The target was a DUF6362 domain-containing protein from the methanotrophic gill symbiont of Bathymodiolus platifrons.

Target sequence: MSWTEKMVAERFEACVKTLRKLPAVRMGGYVSAWPDIVYTPKEINRQEPKPIRFTALPDEITRMEETLTWIHWVNEAERHLIWLRAYRVPWRVVARKTGVPRTSAQRYWEEALRKIARCLEAERNAA

Starting nanobody binder, numbered sequentially along the chain: QVQLQESGGGLVQAGGSLRLSCAASGNSLDLLLMGWYRQAPGKEREFVAAIALLGTTVYADSVKGRFTISRDNAKNTVYLQMNSLKPEDTAVYYCASILSDYWGQGTQVTVSS

Modelled complex:
């Protein structure tokens, strides 16, 4: 019924799974401010995707696009934490990449998810 | 690199309409979520609207029902149709590649009473 931090986190994880199913060739060469983990060279270069498992379903794409719109409620630093954890980057690596102690990074990440959950609840109640 | 070029701003009377355009170039993943932000003098930049690649949209509450975001993927162009304009809509409007945090130079919209 109500949006929770866990539900928001799970939707971002699902968003990443769907992004990985999108063809890299159709999107061209990639140079971006996105975290490097969205396009890990080892995942692209070393593991051939099985054809059936790497086709995104229409419902997955719809949910991915809905989830993408949620990032407008949070700032750049919050988005970075959300994406790193959506890719399941271990907290020790998150702390190293951001220069923020592990406990603080976890707290900031939880606060960002809570902000999104509150915004989703506010939209639901206004409808 | 992402390059964004806004156009279509100008001076318009309250109640009027204006259509902004944003010509984009860059990596397709950088263009997955495109949108518009605005900044009035002395205020923080605020979200206006966003559109994902296949047409999923979201709007700020202050513009719902008056503004419509759209995109033409063949032209890599994003549009903001602004109807029923109010003086409060006066701002510099920025096109954004939201996932990549790239911004255009901005286009001025001035709504006179």

All structures and binding outcomes here were computed, not measured.

## Design 1: N27S, L54Y and S100F

The binder's Leu54, in CDR2, lay against target Ile61 and Glu65, while its Asn27 and Ser100 only brushed the target. The design scored far below the start. It could not be placed reliably, and no single edit could be blamed.

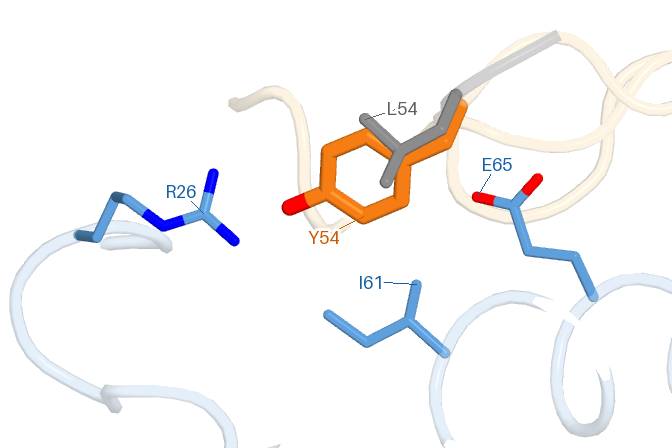
L54Y is overlaid on the starting pose near target Arg26, Ile61 and Glu65, with the old side chain gray, the new one orange and target residues blue. In every panel, a dashed line is a polar contact in that particular model; some don't hold up in repeat predictions, and the text doesn't count them.

## Design 2: D101R

In CDR3, Asp101 formed a salt bridge with target Arg79 but also sat near the like-charged Glu76. Arginine was predicted to bind worse. Its pose was uncertain, though repulsion from Arg79 was a plausible cause.

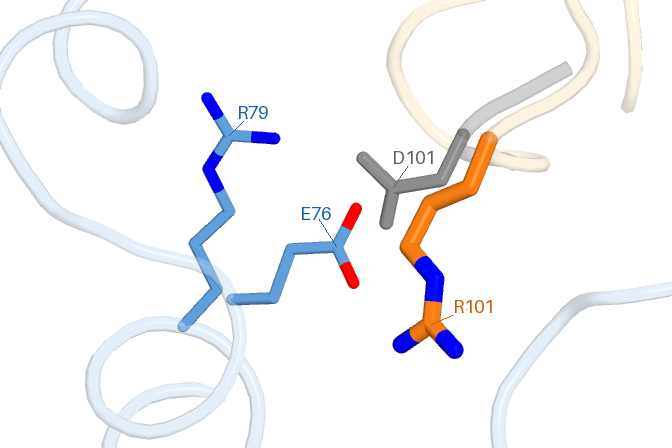
D101R is shown with target Glu76 and Arg79.

## Design 3: L29Y, L32Y and L99S

In CDR1, Leu29 rested on target Tyr30 and Tyr39, and Leu32 grazed Leu19. Leu99 in CDR3 met target Trp34, Leu68 and Ile71. This combination scored below the start and gave no dependable pose. Serine may have left that hydrophobic patch uncovered, but the tyrosines could also have contributed.

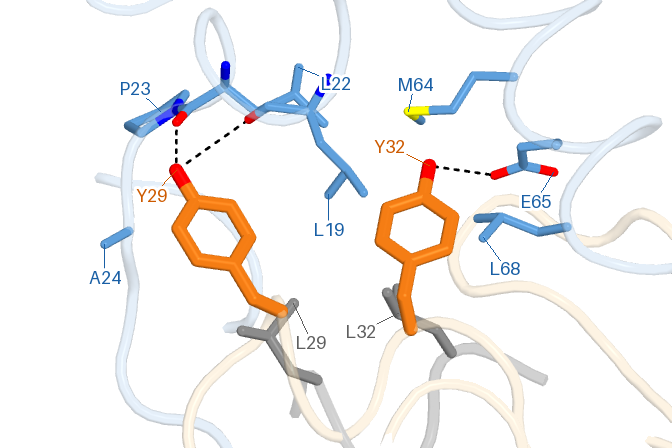
L29Y and L32Y are shown near target Leu19, Leu22, Glu65 and Leu68.

## Design 4: A52D

The small Ala52 of CDR2 sat against target Glu65. With aspartate there, the binder was predicted to bind far worse. No reliable pose emerged, but a larger, acidic side chain would probably both crowd and repel the glutamate.

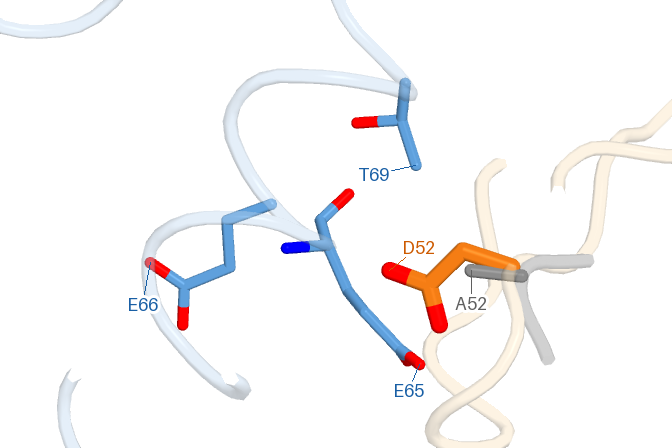
A52D is overlaid on the starting pose beside target Glu65, Glu66 and Thr69.

## Design 5: L29I, V58T and S100T

The binder's Leu29 touched target Tyr30 and Tyr39, Val58 touched Thr69 and His72, and Ser100 skimmed Ser32, Ala33 and Trp34. The design scored above the start and became the running best. Ile29 now met target Tyr30 and Trp34, Thr58 kept only Thr69, and Thr100 grazed Trp34, while Leu54 lost Ile61. The contacts did not clearly explain the gain, and no edit could be credited alone.

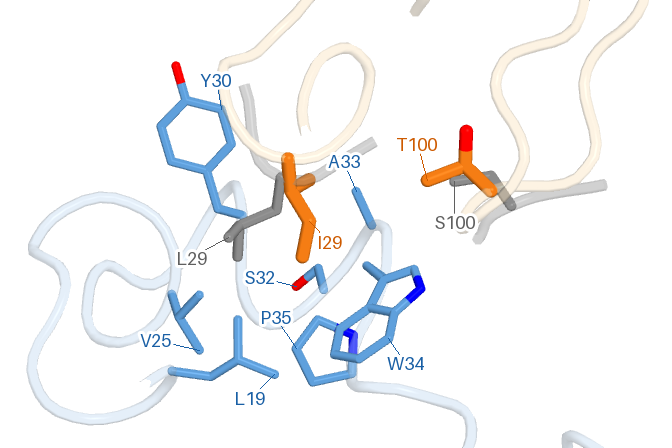
L29I and S100T are shown near target Tyr30, Ser32, Ala33 and Trp34.

## Design 6: L54E, T58E and D101F

The binder's Leu54 lay against target Glu65 and hydrogen-bonded to it through the backbone, Thr58 touched Thr69, and Asp101 was near Glu76. The result scored far below the running best, with no trustworthy pose. Added negative charge near target Glu65 and Glu66 was a possible cause, though the edits were not separated.

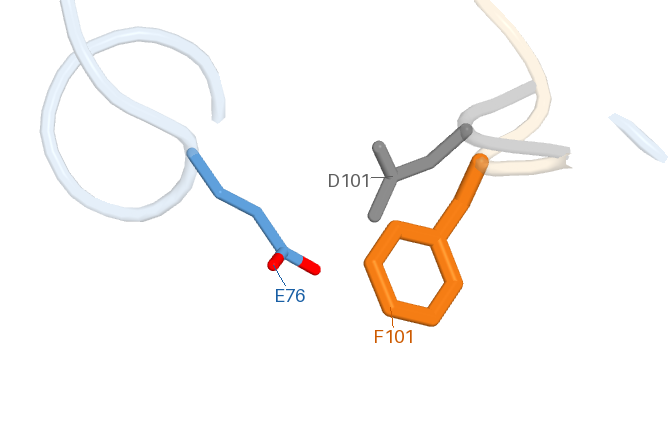
D101F is overlaid on the earlier pose beside target Glu76.

## Design 7: L33W, L54F and T56A

The binder's Leu33 contacted target Thr69 and Ile71, and Leu54 contacted Glu65. Thr56 hydrogen-bonded to Glu65 and also touched Glu66. Together, these edits were predicted to bind far worse, and the pose was unresolved. Alanine removed a hydrogen-bonding hydroxyl and tryptophan may have been too bulky, but neither was tested alone.

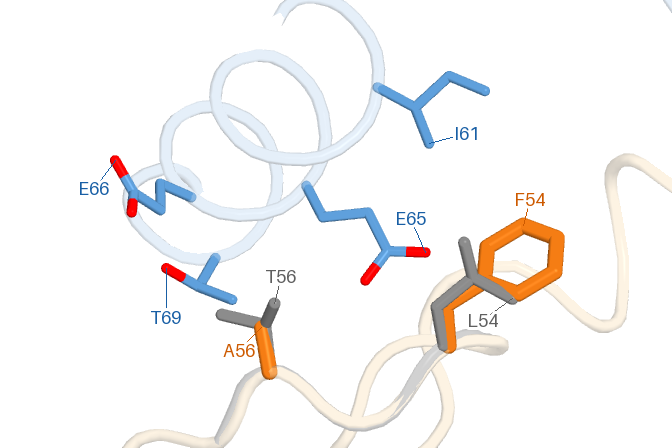
L54F and T56A are overlaid on the earlier pose near target Ile61, Glu65, Glu66 and Thr69.

## Design 8: A52N

The binder's Ala52 still sat against target Glu65. Asparagine scored far below the running best and yielded no reliable pose. Since neutral asparagine fared badly just as aspartate had, limited space seemed a likelier explanation than charge alone.

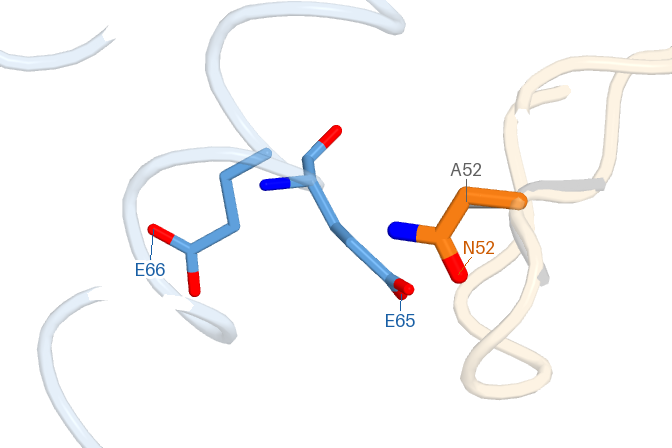
A52N is overlaid on the earlier pose beside target Glu65 and Glu66.

## Design 9: D101W

The binder's Asp101 lay near the negative charge of target Glu76. The design scored about level with the running best and was not kept. Trp101 spread over target Asn75, Glu76 and Arg79, and Leu99 gained a backbone hydrogen bond to Arg79. However, Leu33 and Ile98 lost target Ile71, so gains and losses may have cancelled.

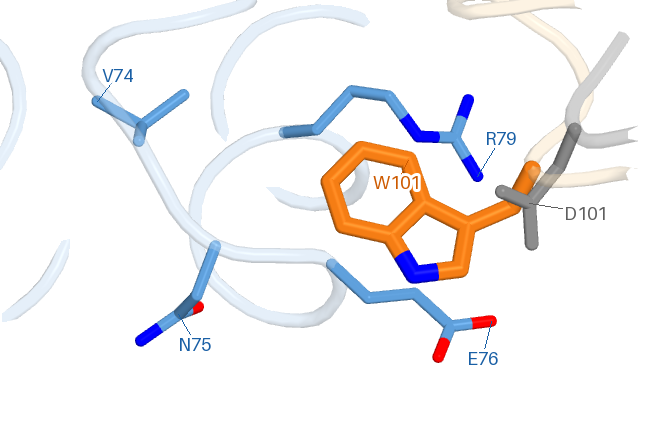
D101W is shown with target Val74, Asn75, Glu76 and Arg79.

## Design 10: L54F

The binder's Leu54 touched target Glu65 but no longer reached Ile61. Phenylalanine, tried alone this time, was predicted to bind far better, making this the running best. In a shifted pose, Phe54 lay against both helix residues and kept the backbone hydrogen bond to Glu65. Leu53 gained a similar bond, while Ile29 lost target Tyr30.

The larger ring probably covered the helix better and helped seat CDR2. Design 7's poor score therefore pointed to L33W, T56A or the combination.

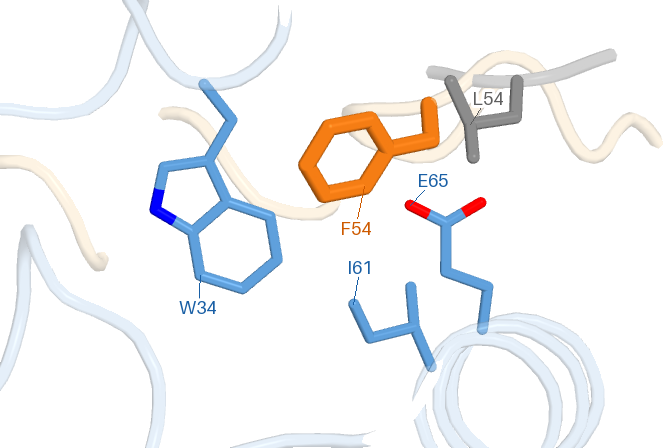
L54F is shown with target Trp34, Ile61 and Glu65.

## Design 11: I29W

By now, the binder's Ile29 had no consistent contact with the target. Tryptophan scored above the running best and was carried forward. The pose shifted, and Trp29 met target Met27, Tyr30, Trp34 and Trp83, a largely aromatic cluster that likely suited its broad ring. Leu32 also gained target Leu68 and Gly55 a backbone hydrogen bond to Glu65, although Leu33 and Ile98 lost Ile71.

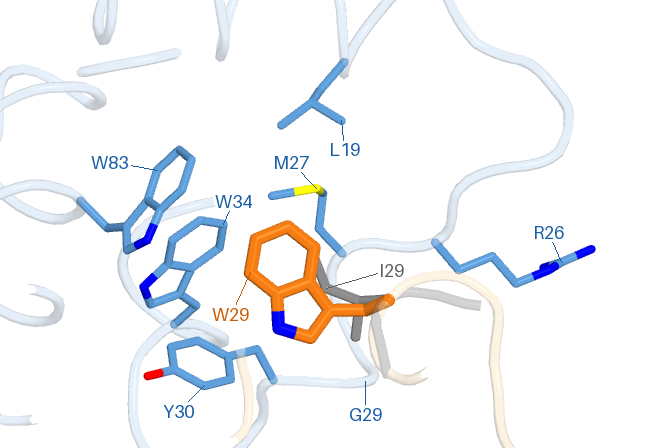
I29W is shown among target Met27, Tyr30, Trp34 and Trp83.

## Design 12: L32F, I98V and L99Y

The binder's Leu32 touched target Leu68, Leu99 touched Leu68 and Ile71, and the Ile98 backbone hydrogen-bonded to Arg79. This design was predicted to bind far worse than the running best and could not be positioned with confidence. The new rings may have crowded target Leu68, although the individual effects were unknown.

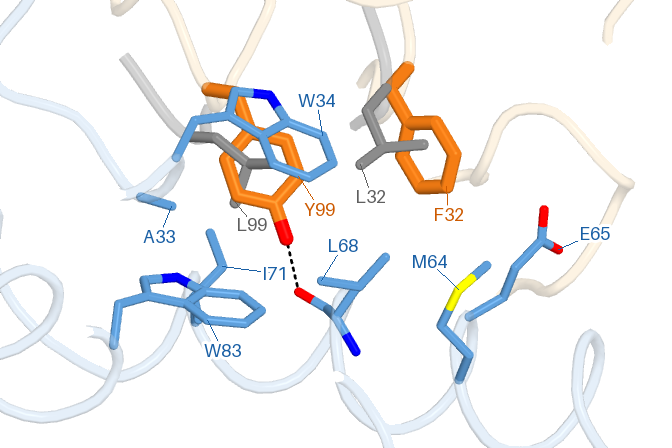
L99Y and L32F are shown near target Trp34, Leu68, Ile71 and Trp83.

## Design 13: T56N

The binder's Thr56 hydrogen-bonded to target Glu65 through both backbone and side chain, and rested against Glu65 and Glu66. The edit scored far below the running best. In a shifted pose, Asn56 kept the backbone bond and the packing but lost the side-chain bond. This suggested that the precise placement of the threonine hydroxyl mattered, consistent with design 7.

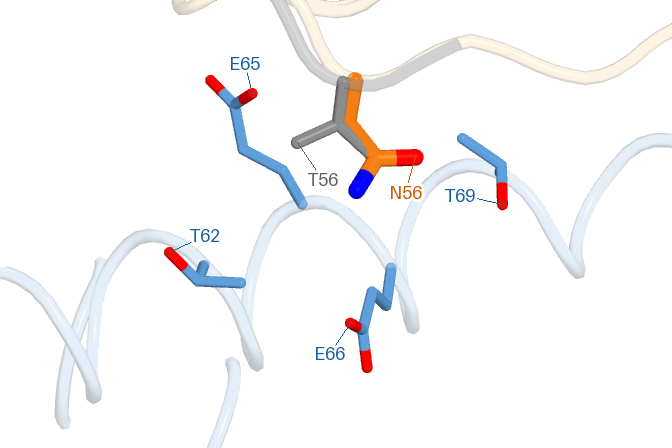
T56N is shown with target Thr62, Glu65, Glu66 and Thr69.

## Design 14: N27F, L53R and L99I

The binder's Asn27 had no stable contact, the Leu53 backbone bonded to target Glu65, and Leu99 met Leu68 and Ile71. Predicted binding was essentially unchanged, and the edits were dropped. As the pose shifted, Phe27 reached target Arg26, Arg53 kept the backbone bond, and Ile99 held only Ile71. Leu33 and Ile98 regained Ile71, but Trp29 lost Trp83 and Leu32 lost Leu68, apparently an even trade.

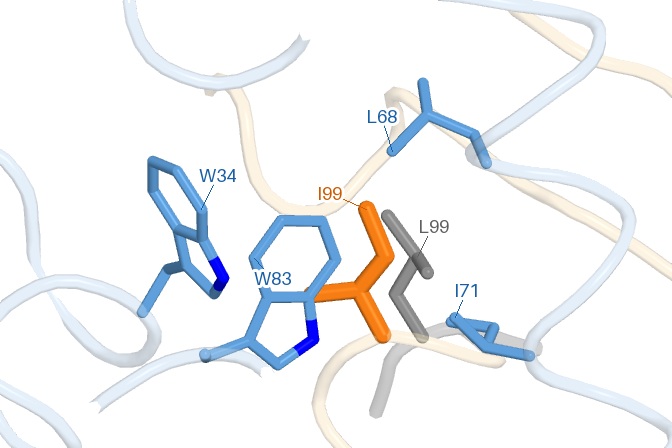
L99I is shown with target Trp34, Leu68, Ile71 and Trp83.

## Design 15: D30E

Asp30 in CDR1 made no lasting contact with the target. Glutamate scored about the same as the running best and was not adopted. Although the pose shifted, Glu30 found no steady partner either, which probably explained the tie.

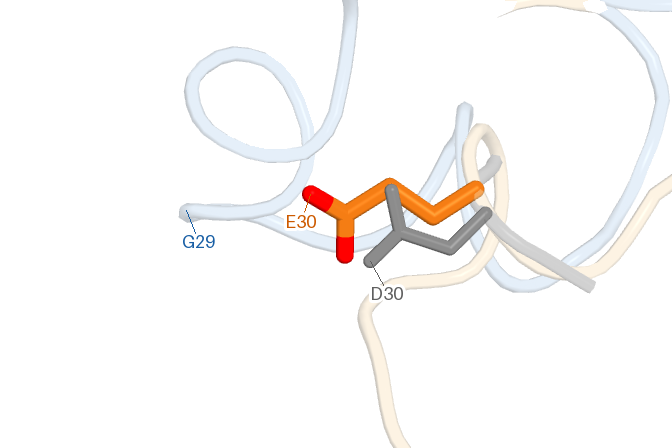
D30E is shown near target Gly29.

## Design 16: S28L

Ser28 in CDR1 hydrogen-bonded to the backbone of target Ala24 and touched Val25, both in a loop. The design was predicted to bind about equally well, so serine stayed. With the pose shifted, Leu28 lay against target Leu22 and Ala24, and this hydrophobic contact may have offset the lost bond.

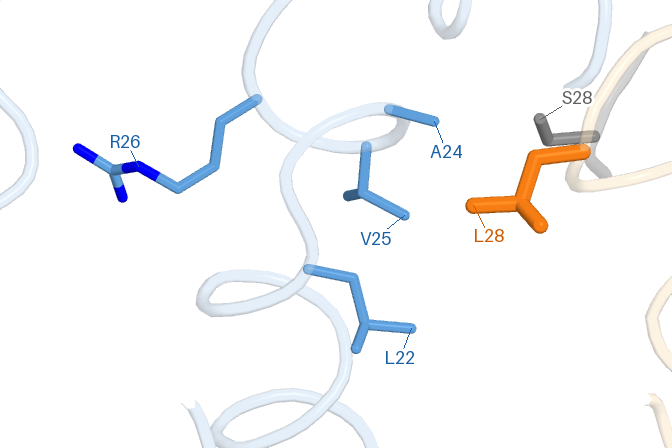
S28L is shown with target Leu22, Ala24, Val25 and Arg26.

## Design 17: F54G

The binder's Phe54 covered target Ile61 and Glu65, with a backbone hydrogen bond to the latter. Glycine scored below the running best. Gly54 kept that bond but lost the packing, and Leu53 and Gly55 lost their bonds to Glu65, although Leu33 gained target Leu68. The ring thus appeared to steady the surrounding loop as well as cover the helix.

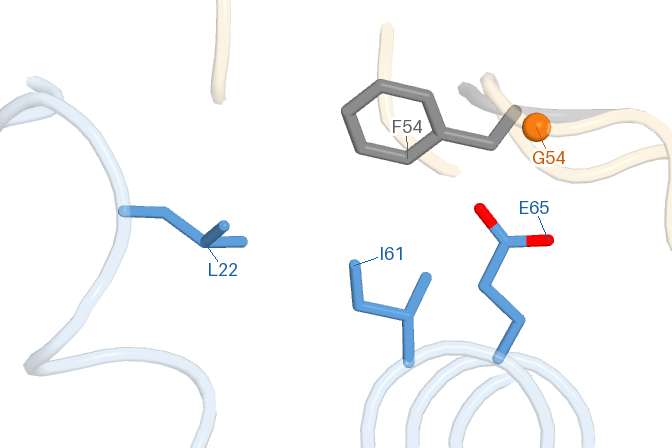
F54G is shown with target Leu22, Ile61 and Glu65.

## The overall best design

Design 11 was the best overall and was predicted, with a confident interface, to bind far better than the start. It carried L29W, L54F, V58T and S100T.

Final sequence: QVQLQESGGGLVQAGGSLRLSCAASGNSWDLLLMGWYRQAPGKEREFVAAIALFGTTTYADSVKGRFTISRDNAKNTVYLQMNSLKPEDTAVYYCASILTDYWGQGTQVTVSS

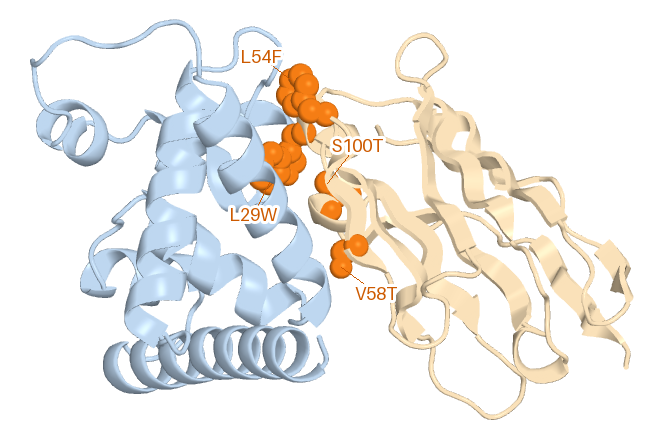
The final complex is shown with the target pale blue, the binder pale orange and side chains that differ from the start as orange spheres.

## What the predictions favor

The predictions favored a CDR2 loop wrapped around target Glu65, with backbone hydrogen bonds from binder residues 53 to 56. This arrangement did best with small alanine at 52, phenylalanine at 54 against target Ile61, and threonine at 56 offering its hydroxyl to Glu65.

In CDR1, they favored tryptophan at 29 for the target's Met27, Tyr30, Trp34 and Trp83. Leucines at binder positions 32, 33 and 99 covered target Leu68, Thr69 and Ile71, while framework Phe47 met His72 and the Ile98 backbone and Asp101 engaged Arg79. Binder positions 28, 30 and 101 each tolerated an alternative without gain.

The predictions argued against aspartate or asparagine at binder position 52, glycine at 54, asparagine at 56 and arginine at 101. Aromatic residues at 32, 33 or 99 and extra acids in CDR2 also warranted caution, although that evidence came mostly from combined edits.